Student: The target is an LTD domain-containing protein from Dictyobacter.

Target sequence: MAADTHKQDTFLTIHNSGSTNFPGYTITINDAGSGTLVYEECRYAPERPQCQKEDKTFPLQTFQLSPIRQLLSQIGSIQNIPGHSCIKSISMGSTTNMFYQGQKSGDISCINSSDPPLYQNLKKEVDALIAQATRSS

Starting minibinder: NDEEEFEEMLEELAQGDPESLVKFLEKVEANPGLSLALVGNRLVIRMEDREFVIILDEEEKEIVQEFFKRR

Predicted complex (target, then binder):
């Protein structure tokens, strides 16, 4: 079985930690715009409807990567971006980290209007990818 | 439709902003197709035959209790 081709190499991984009320997940997006969404179990009461999410696979060219590729090229290094924390709900709050070219971001969800515009644009693109992957369909 | 709208409300709640719980309660109250109850530390939302349960920490429980008292 072929284990690796450059078209199927991972471009970006997005991890959400989940919270007491929502499952965590990992989105893996390959260079060719295919990918997967894998949910973690809810930490509490996994029988609840919001905890019974199904994993997904996405065919080639599902994700349109040109905008985020351009942003990542301009940023250069995502290590620890945005470089600060933010206040989160204890029971609903979660962290969101990107993995790109061997680097790990900080919590992207903490990017706000005081951060550089380039970071704000990155958050918008990451949120769009998350929304696309996690929408019911 | 009510199910799609409610899923959007849950997504906003999951963002975890400090004000998200109050906004969520207000949206549920404004929707006649939804009902809301607090049972212990559990916020129970019913839509038709479905039941959704949100686990609250102590501060969030107090917010919900205060919301119910204003009624």
């Amino acid at each position: 079985m072929a284990a690796d081709t450059h078209k199927q190499d991972t471009f970006l991984t997005i991890h959400n930690s989940g919270s007491t009320n929502f499952p965590g997940y990992t989105i893996t997006i390959n260079d060719a715009g295919s990918g997967t969404l894998v949910y973690e179990e809810c930490r509490y009461a996994p029988e609840r409807p919001q905890c019974q999410k199904e994993d997904k696979t996405f065919p080639l060219q599902t994700f349109q990567l040109s905008p985020i590729r351009q942003l990542l090229s301009q940023i250069g290094s995502i290590q620890n971006i945005p470089g600060h924390s933010c206040i989160k709900s204890i029971s609903m709050g979660s962290t969101t980290n990107m993995f790109y070219q061997g680097q790990k971001s900080g919590d992207i969800s903490c990017i706000n209007s005081s951060d550089p515009p380039l970071y704000q644009n990155l958050k918008k693109e990451v949120d769009a990818l998350i929304a696309q992957a996690t929408r019911s369909s | 439709n009510d199910e799609e709208e409610f899923e959007e409300m849950l997504e906003e709640l999951a963002q975890g902003d400090p004000e998200s719980l109050v906004k969520f309660l207000e949206k549920v109250e404004a929707n006649p197709g939804l009902s809301l109850a607090l049972v212990g530390n559990r916020l129970v939302i019913r839509m038709e035959d479905r039941e959704f349960v949100i686990i609250l920490d102590e501060e969030e429980k107090e917010i919900v209790q205060e919301f119910f008292k204003r009624r």

Tutor: All structures and binding outcomes here are computed predictions, not laboratory measurements.

Student: What happens with the binder mutations Gln15 to Glu in helix 1 and Glu58 to Lys in helix 3?

Tutor: The starting binder has no reliable placement, so its contacts are unknown. The pair is predicted to boost binding and becomes the running best. Neither new residue keeps a steady hold on the target, so contacts don't explain the gain.

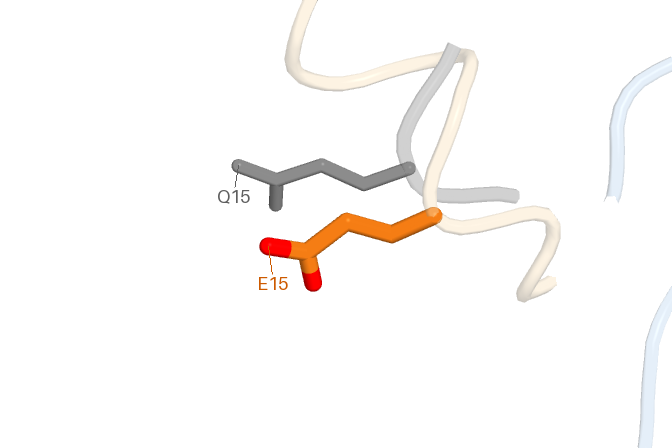
Gln15 to Glu, old side chain gray and new orange, with no target residue (blue in close-ups) near enough to draw. Here and below, any dashes link polar atoms that lie close in one sampled model; the discussion ignores those that don't recur across predictions.

Student: From there, what about Val53 to Ser and Glu60 to Tyr?

Tutor: Val53, in strand 3, hydrogen-bonds through its backbone to target Arg48 and Gln50. Glu60, in helix 3, hydrogen-bonds to target Ser89 and Ser91 and rests against Met92. This design is predicted to destabilize the complex greatly, leaving no clear pose. Losing a carboxylate suited to serine hydroxyls may contribute.

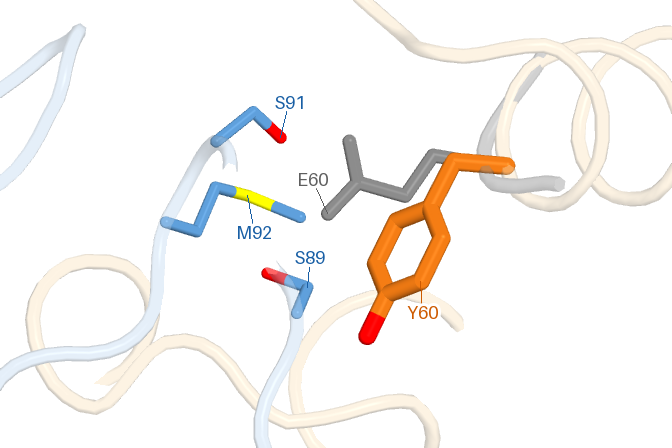
Glu60 to Tyr, overlaid on the earlier pose, with target Ser89, Ser91 and Met92.

Student: And Leu10 to Trp with Leu13 to Glu?

Tutor: In helix 1, Leu10 grazes target Phe22, while Leu13 nestles against target Phe22 and Met92. Predicted binding diminishes sharply, and the placement becomes uncertain. Tryptophan may be too bulky, or glutamate too costly to bury against hydrophobic partners.

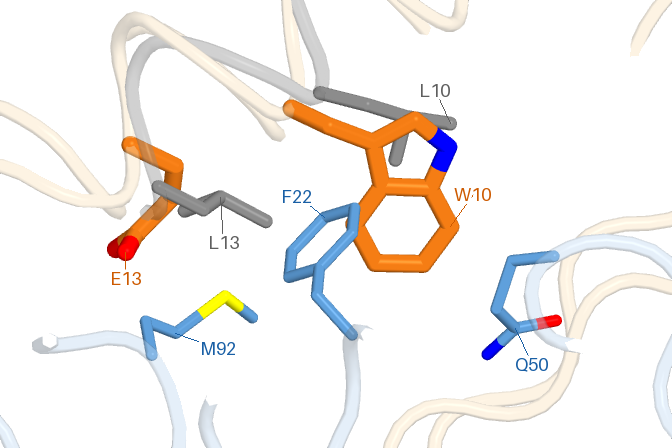
Leu10 to Trp and Leu13 to Glu, with target Phe22, Gln50 and Met92.

Student: How do Gly16 to Tyr and Ile54 to Tyr fare?

Tutor: Loop residue Gly16 shares a backbone hydrogen bond with target Ser89, and Ile54, in strand 3, lies against target Asn21. The mutations are predicted to destabilize the complex severely, with no dependable pose. Perhaps the loop needs glycine's flexibility, or position 54 cannot accommodate a hydroxyl.

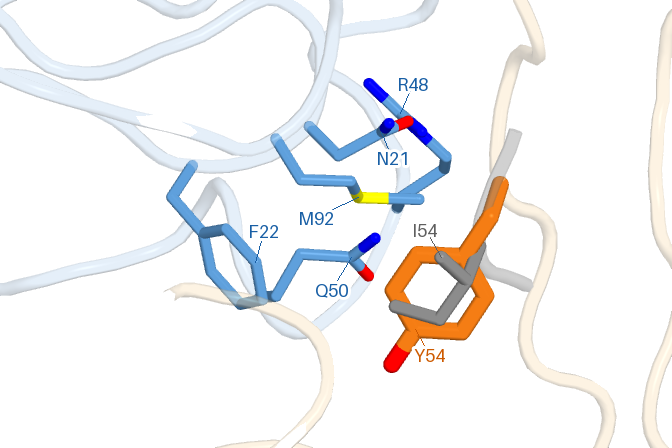
Ile54 to Tyr, with target Asn21, Phe22, Arg48, Gln50 and Met92.

Student: What about Glu15 to Ser and Glu51 to Gln?

Tutor: Glu15 has no lasting partner, and Glu51, in strand 3, only brushes target Pro49. The design is predicted to diminish binding greatly and cannot be placed reliably. Two negative charges go, but the contacts offer no explanation.

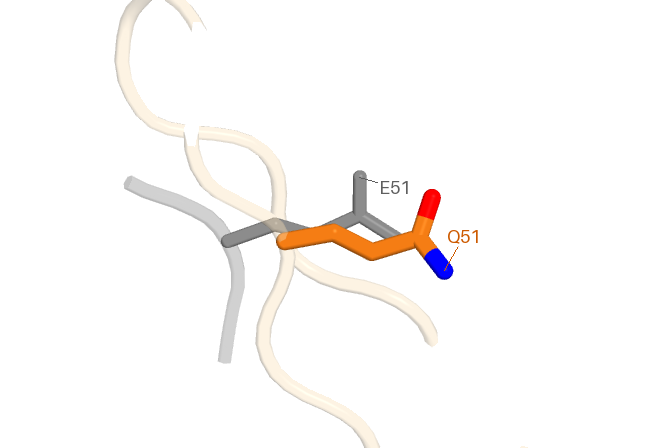
Glu51 to Gln, with no target residue near enough to draw.

Student: And Glu4 to Arg with Arg42 to Tyr?

Tutor: Glu4, in helix 1, skims target Ser136 and Ser137, while Arg42, in strand 2, makes no consistent contact. The pair is predicted to destabilize the complex. The pose becomes unclear, for reasons these sparse contacts don't reveal.

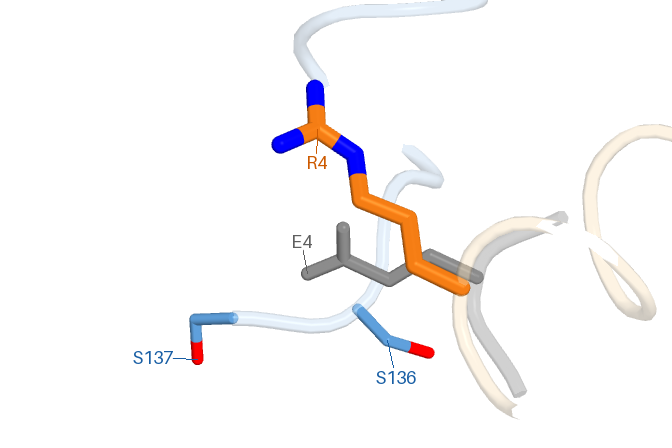
Glu4 to Arg, with target Ser136 and Ser137.

Student: What do Val53 to Arg and Leu56 to Gln do?

Tutor: Val53 has its backbone bonds to target Arg48 and Gln50, and loop residue Leu56 lightly touches target Ser91. The change is predicted to diminish binding steeply, with no settled placement. The new arginine might repel target Arg48, though neither mutation is isolated.

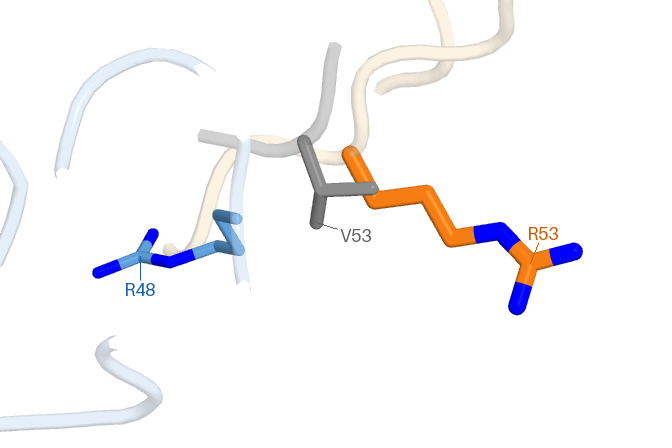
Val53 to Arg, overlaid on the earlier pose, with target Arg48.

Student: How about Leu13 to Phe and Phe52 to His?

Tutor: Leu13 sits against target Phe22 and Met92, and Phe52, in strand 3, against target Pro49. The complex is predicted to be strongly destabilized, its arrangement uncertain. Position 13 may need leucine's shape, and the more polar histidine may suit a proline ring less well.

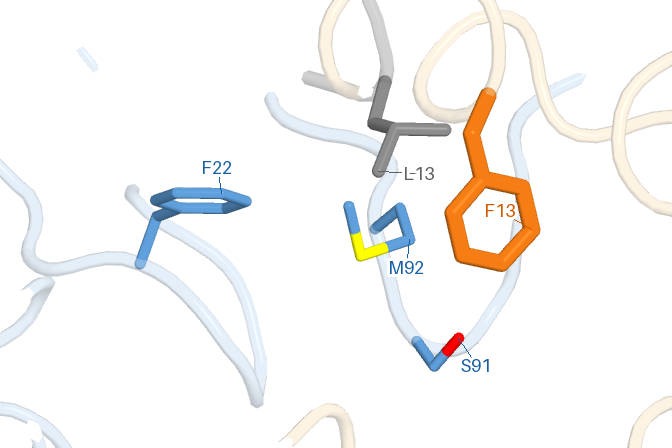
Leu13 to Phe, with target Phe22, Ser91 and Met92.

Student: And Glu11 to Gln with Glu51 to Gln?

Tutor: Glu11, in helix 1, just reaches target Thr134, as Glu51 does target Pro49. This is predicted to diminish binding, and no reliable pose emerges. Negative charge may matter, but such faint contacts can't establish that.

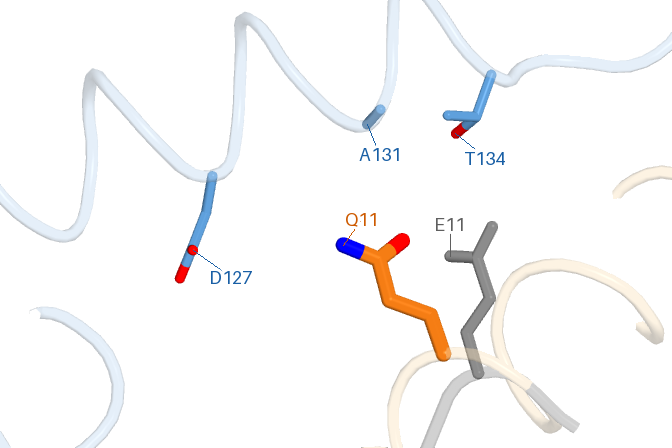
Glu11 to Gln, with target Asp127, Ala131 and Thr134.

Student: What comes of Ala14 to Val and Glu51 to Asp?

Tutor: Ala14, in helix 1, presses against target Phe22, and Glu51 grazes target Pro49. Together the mutations are predicted to destabilize the complex greatly, leaving the placement unresolved. Branched valine may crowd a spot that fits a methyl group.

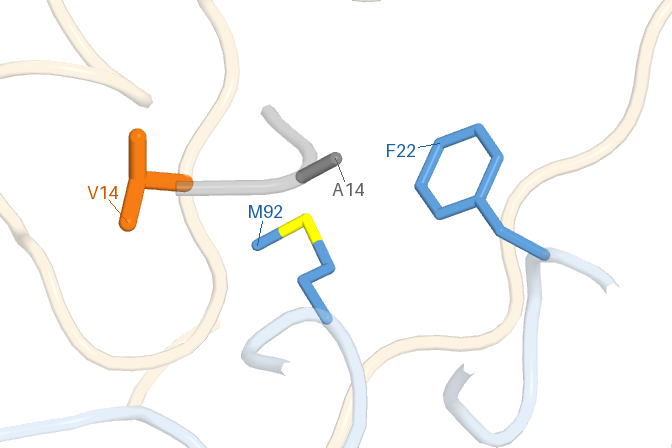
Ala14 to Val, overlaid on the earlier pose, with target Phe22 and Met92.

Student: What about Glu4 to Met and Asp57 to Asn?

Tutor: Glu4 brushes target Ser136 and Ser137, and loop residue Asp57 skims target Ser89, Ile90 and Ser91. Predicted binding is much diminished, without a trustworthy pose. Again two acids are removed, though the contacts don't account for so large a loss.

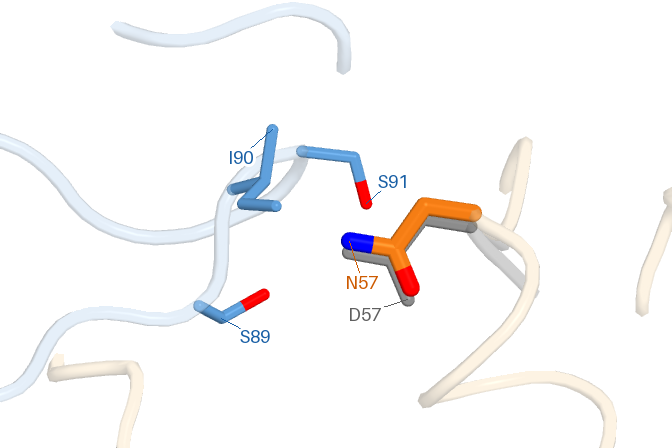
Asp57 to Asn, with target Ser89, Ile90 and Ser91.

Student: And Glu51 to Asp with Ile54 to Phe?

Tutor: Glu51 lightly touches target Pro49, and Ile54 leans on target Asn21. This design is predicted to boost binding greatly and becomes the running best. Asp51 keeps the faint contact, while Phe54 fits against target Asn21, Phe22, Gln50 and Met92. Binder Glu7 gains a hydrogen bond to the backbone of target Ser136, and binder Glu8 gains packing and a salt bridge with target Arg135, although binder Glu60 stops resting on target Met92. The broad nonpolar ring plausibly fills the site better, but Asp51 may share the credit.

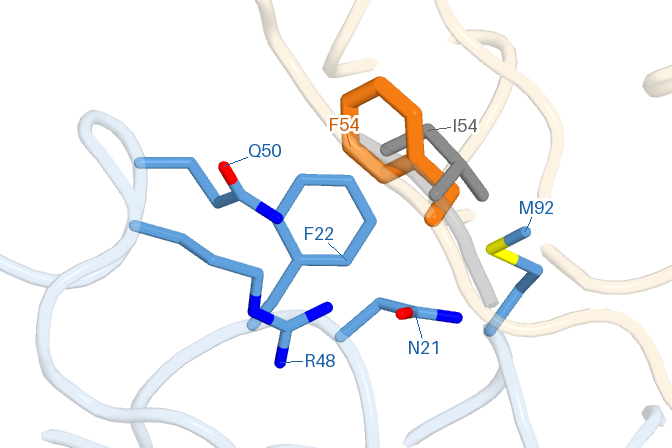
Ile54 to Phe, with target Asn21, Phe22, Arg48, Gln50 and Met92.

Student: On that background, how do Ala14 to Gln and Val53 to Pro fare?

Tutor: Ala14 meets target Phe22, and Val53's backbone bonds to target Arg48 and Gln50. The pair is predicted to destabilize the complex severely. Pro53 keeps those bonds and adds packing against target Arg48, but Gln14 has no steady partner. Target Arg135 loses its packing with binder Glu8 and a salt bridge with binder Glu11, and binder Ile55 leaves target Tyr44. Glutamine may fit alanine's space poorly and shift the helix.

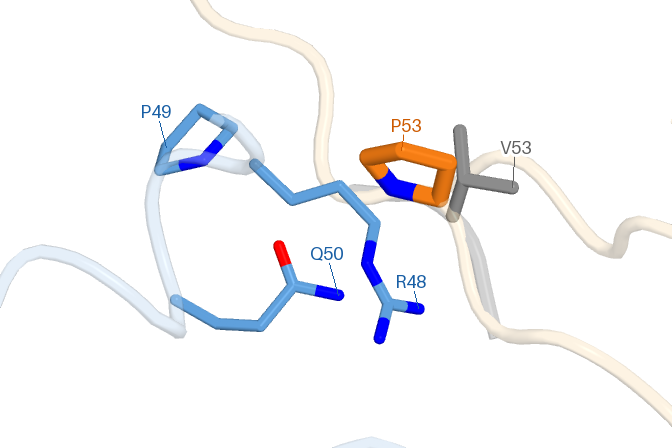
Val53 to Pro, with target Arg48, Pro49 and Gln50.

Student: What about Glu11 to Leu and Asp57 to Glu?

Tutor: Glu11 forms a salt bridge with target Arg135, and Asp57 grazes target Ser89 and Ser91. The design is predicted to diminish binding sharply. Leu11 now touches target Ala131, Glu57 target Ile90, and binder Glu7 packs against target Ser136. Binder Glu15 pairs with target Lys123 but nears the like-charged Asp127, while binder Glu8 lets go of target Arg135. Losing both bridges to that arginine probably outweighs the additions.

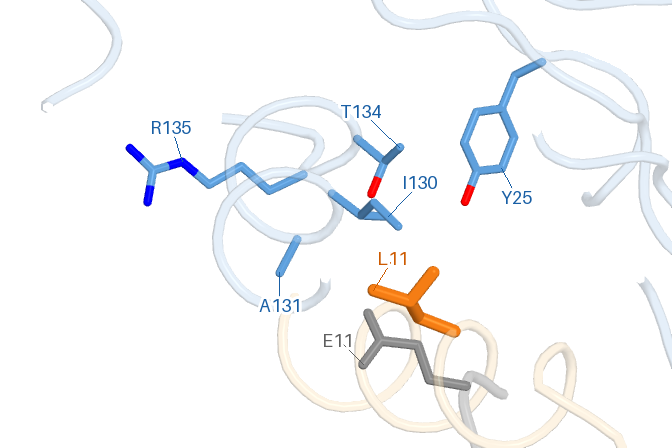
Glu11 to Leu, with target Tyr25, Ile130, Ala131, Thr134 and Arg135.

Student: And Asp49 to Gly with Val53 to Pro?

Tutor: Loop residue Asp49 has no regular partner, and Val53 makes its backbone bonds to target Arg48 and Gln50. These mutations are predicted to stabilize the complex, giving a new running best. Gly49 also lacks a steady contact, while Pro53 retains the bonds and nestles against target Arg48. Proline may stiffen the strand, or glycine may ease the loop; their effects aren't separated.

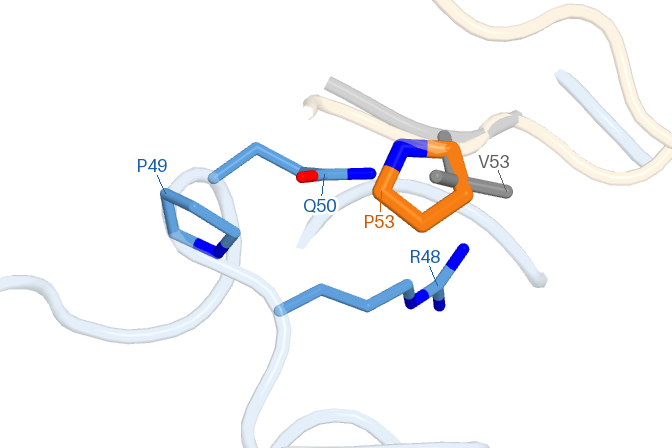
Val53 to Pro, with target Arg48, Pro49 and Gln50.

Student: What do Glu8 to Asp and Asp57 to Glu do?

Tutor: Glu8, in helix 1, lies against target Arg135 in a salt bridge, and Asp57 brushes target Ser89 and Ser91. Binding is predicted to diminish greatly. Asp8 loses steady contact, binder Glu11 loses its bridge too, and Glu57 touches target Ile90. Aspartate may be too short, but both designs containing Glu57 lose these bridges, so it could also be responsible.

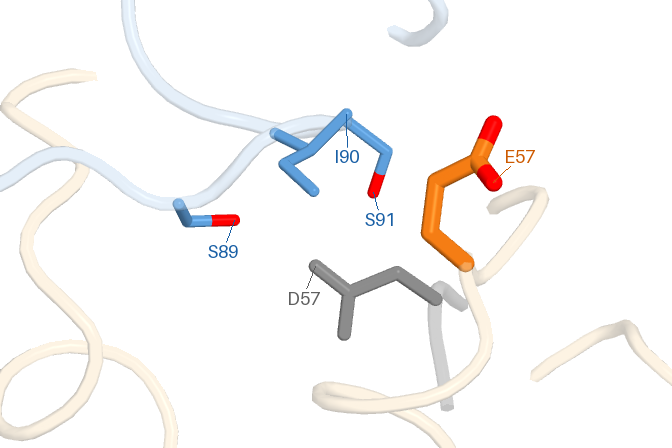
Asp57 to Glu, with target Ser89, Ile90 and Ser91.

Student: Which design is best overall?

Tutor: The one carrying Gln15 to Glu, Asp49 to Gly, Glu51 to Asp, Val53 to Pro, Ile54 to Phe and Glu58 to Lys. Together these are predicted to boost binding greatly over the start, with a confidently modelled interface.

Its sequence: NDEEEFEEMLEELAEGDPESLVKFLEKVEANPGLSLALVGNRLVIRMEGRDFPFILDKEEKEIVQEFFKRR

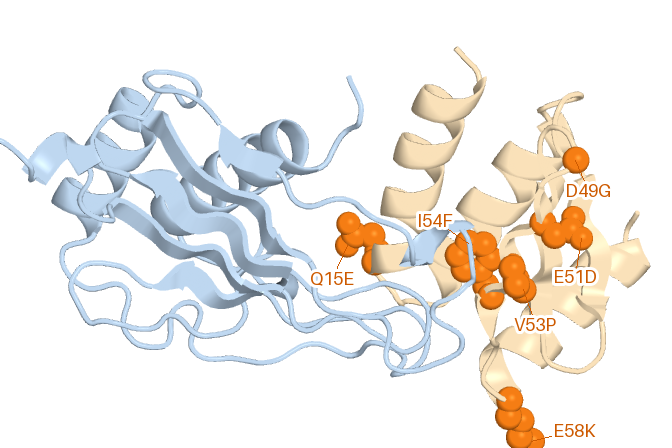
The final complex, target pale blue and binder pale orange, with side chains that differ from the start as orange spheres.

Student: So what does this target want from a binder?

Tutor: The predictions favor a hydrophobic cluster around target Phe22, made of binder Leu10, Leu13, a small Ala14 and an aromatic Phe54. Along strand 3, they favor Phe52 against target Pro49, Pro53 with backbone bonds to target Arg48 and Gln50, and Ile55 against target Thr20 with a backbone bond to Asn21.

Acidic side chains carry much of the polar interface: binder Glu8 and Glu11 pair with target Arg135, Glu7 bonds to target Ser136, and Glu60 to target Ser89 and Ser91. Binder Gly16 adds a backbone bond to target Ser89.

Because the mutations come in pairs, individual warnings are tentative. Still, the predictions favor keeping those glutamates and Gly16, and avoiding extra bulk at binder positions 10 and 14, a charge or ring at 13, polar replacements at 52 through 54, and glutamate at 57.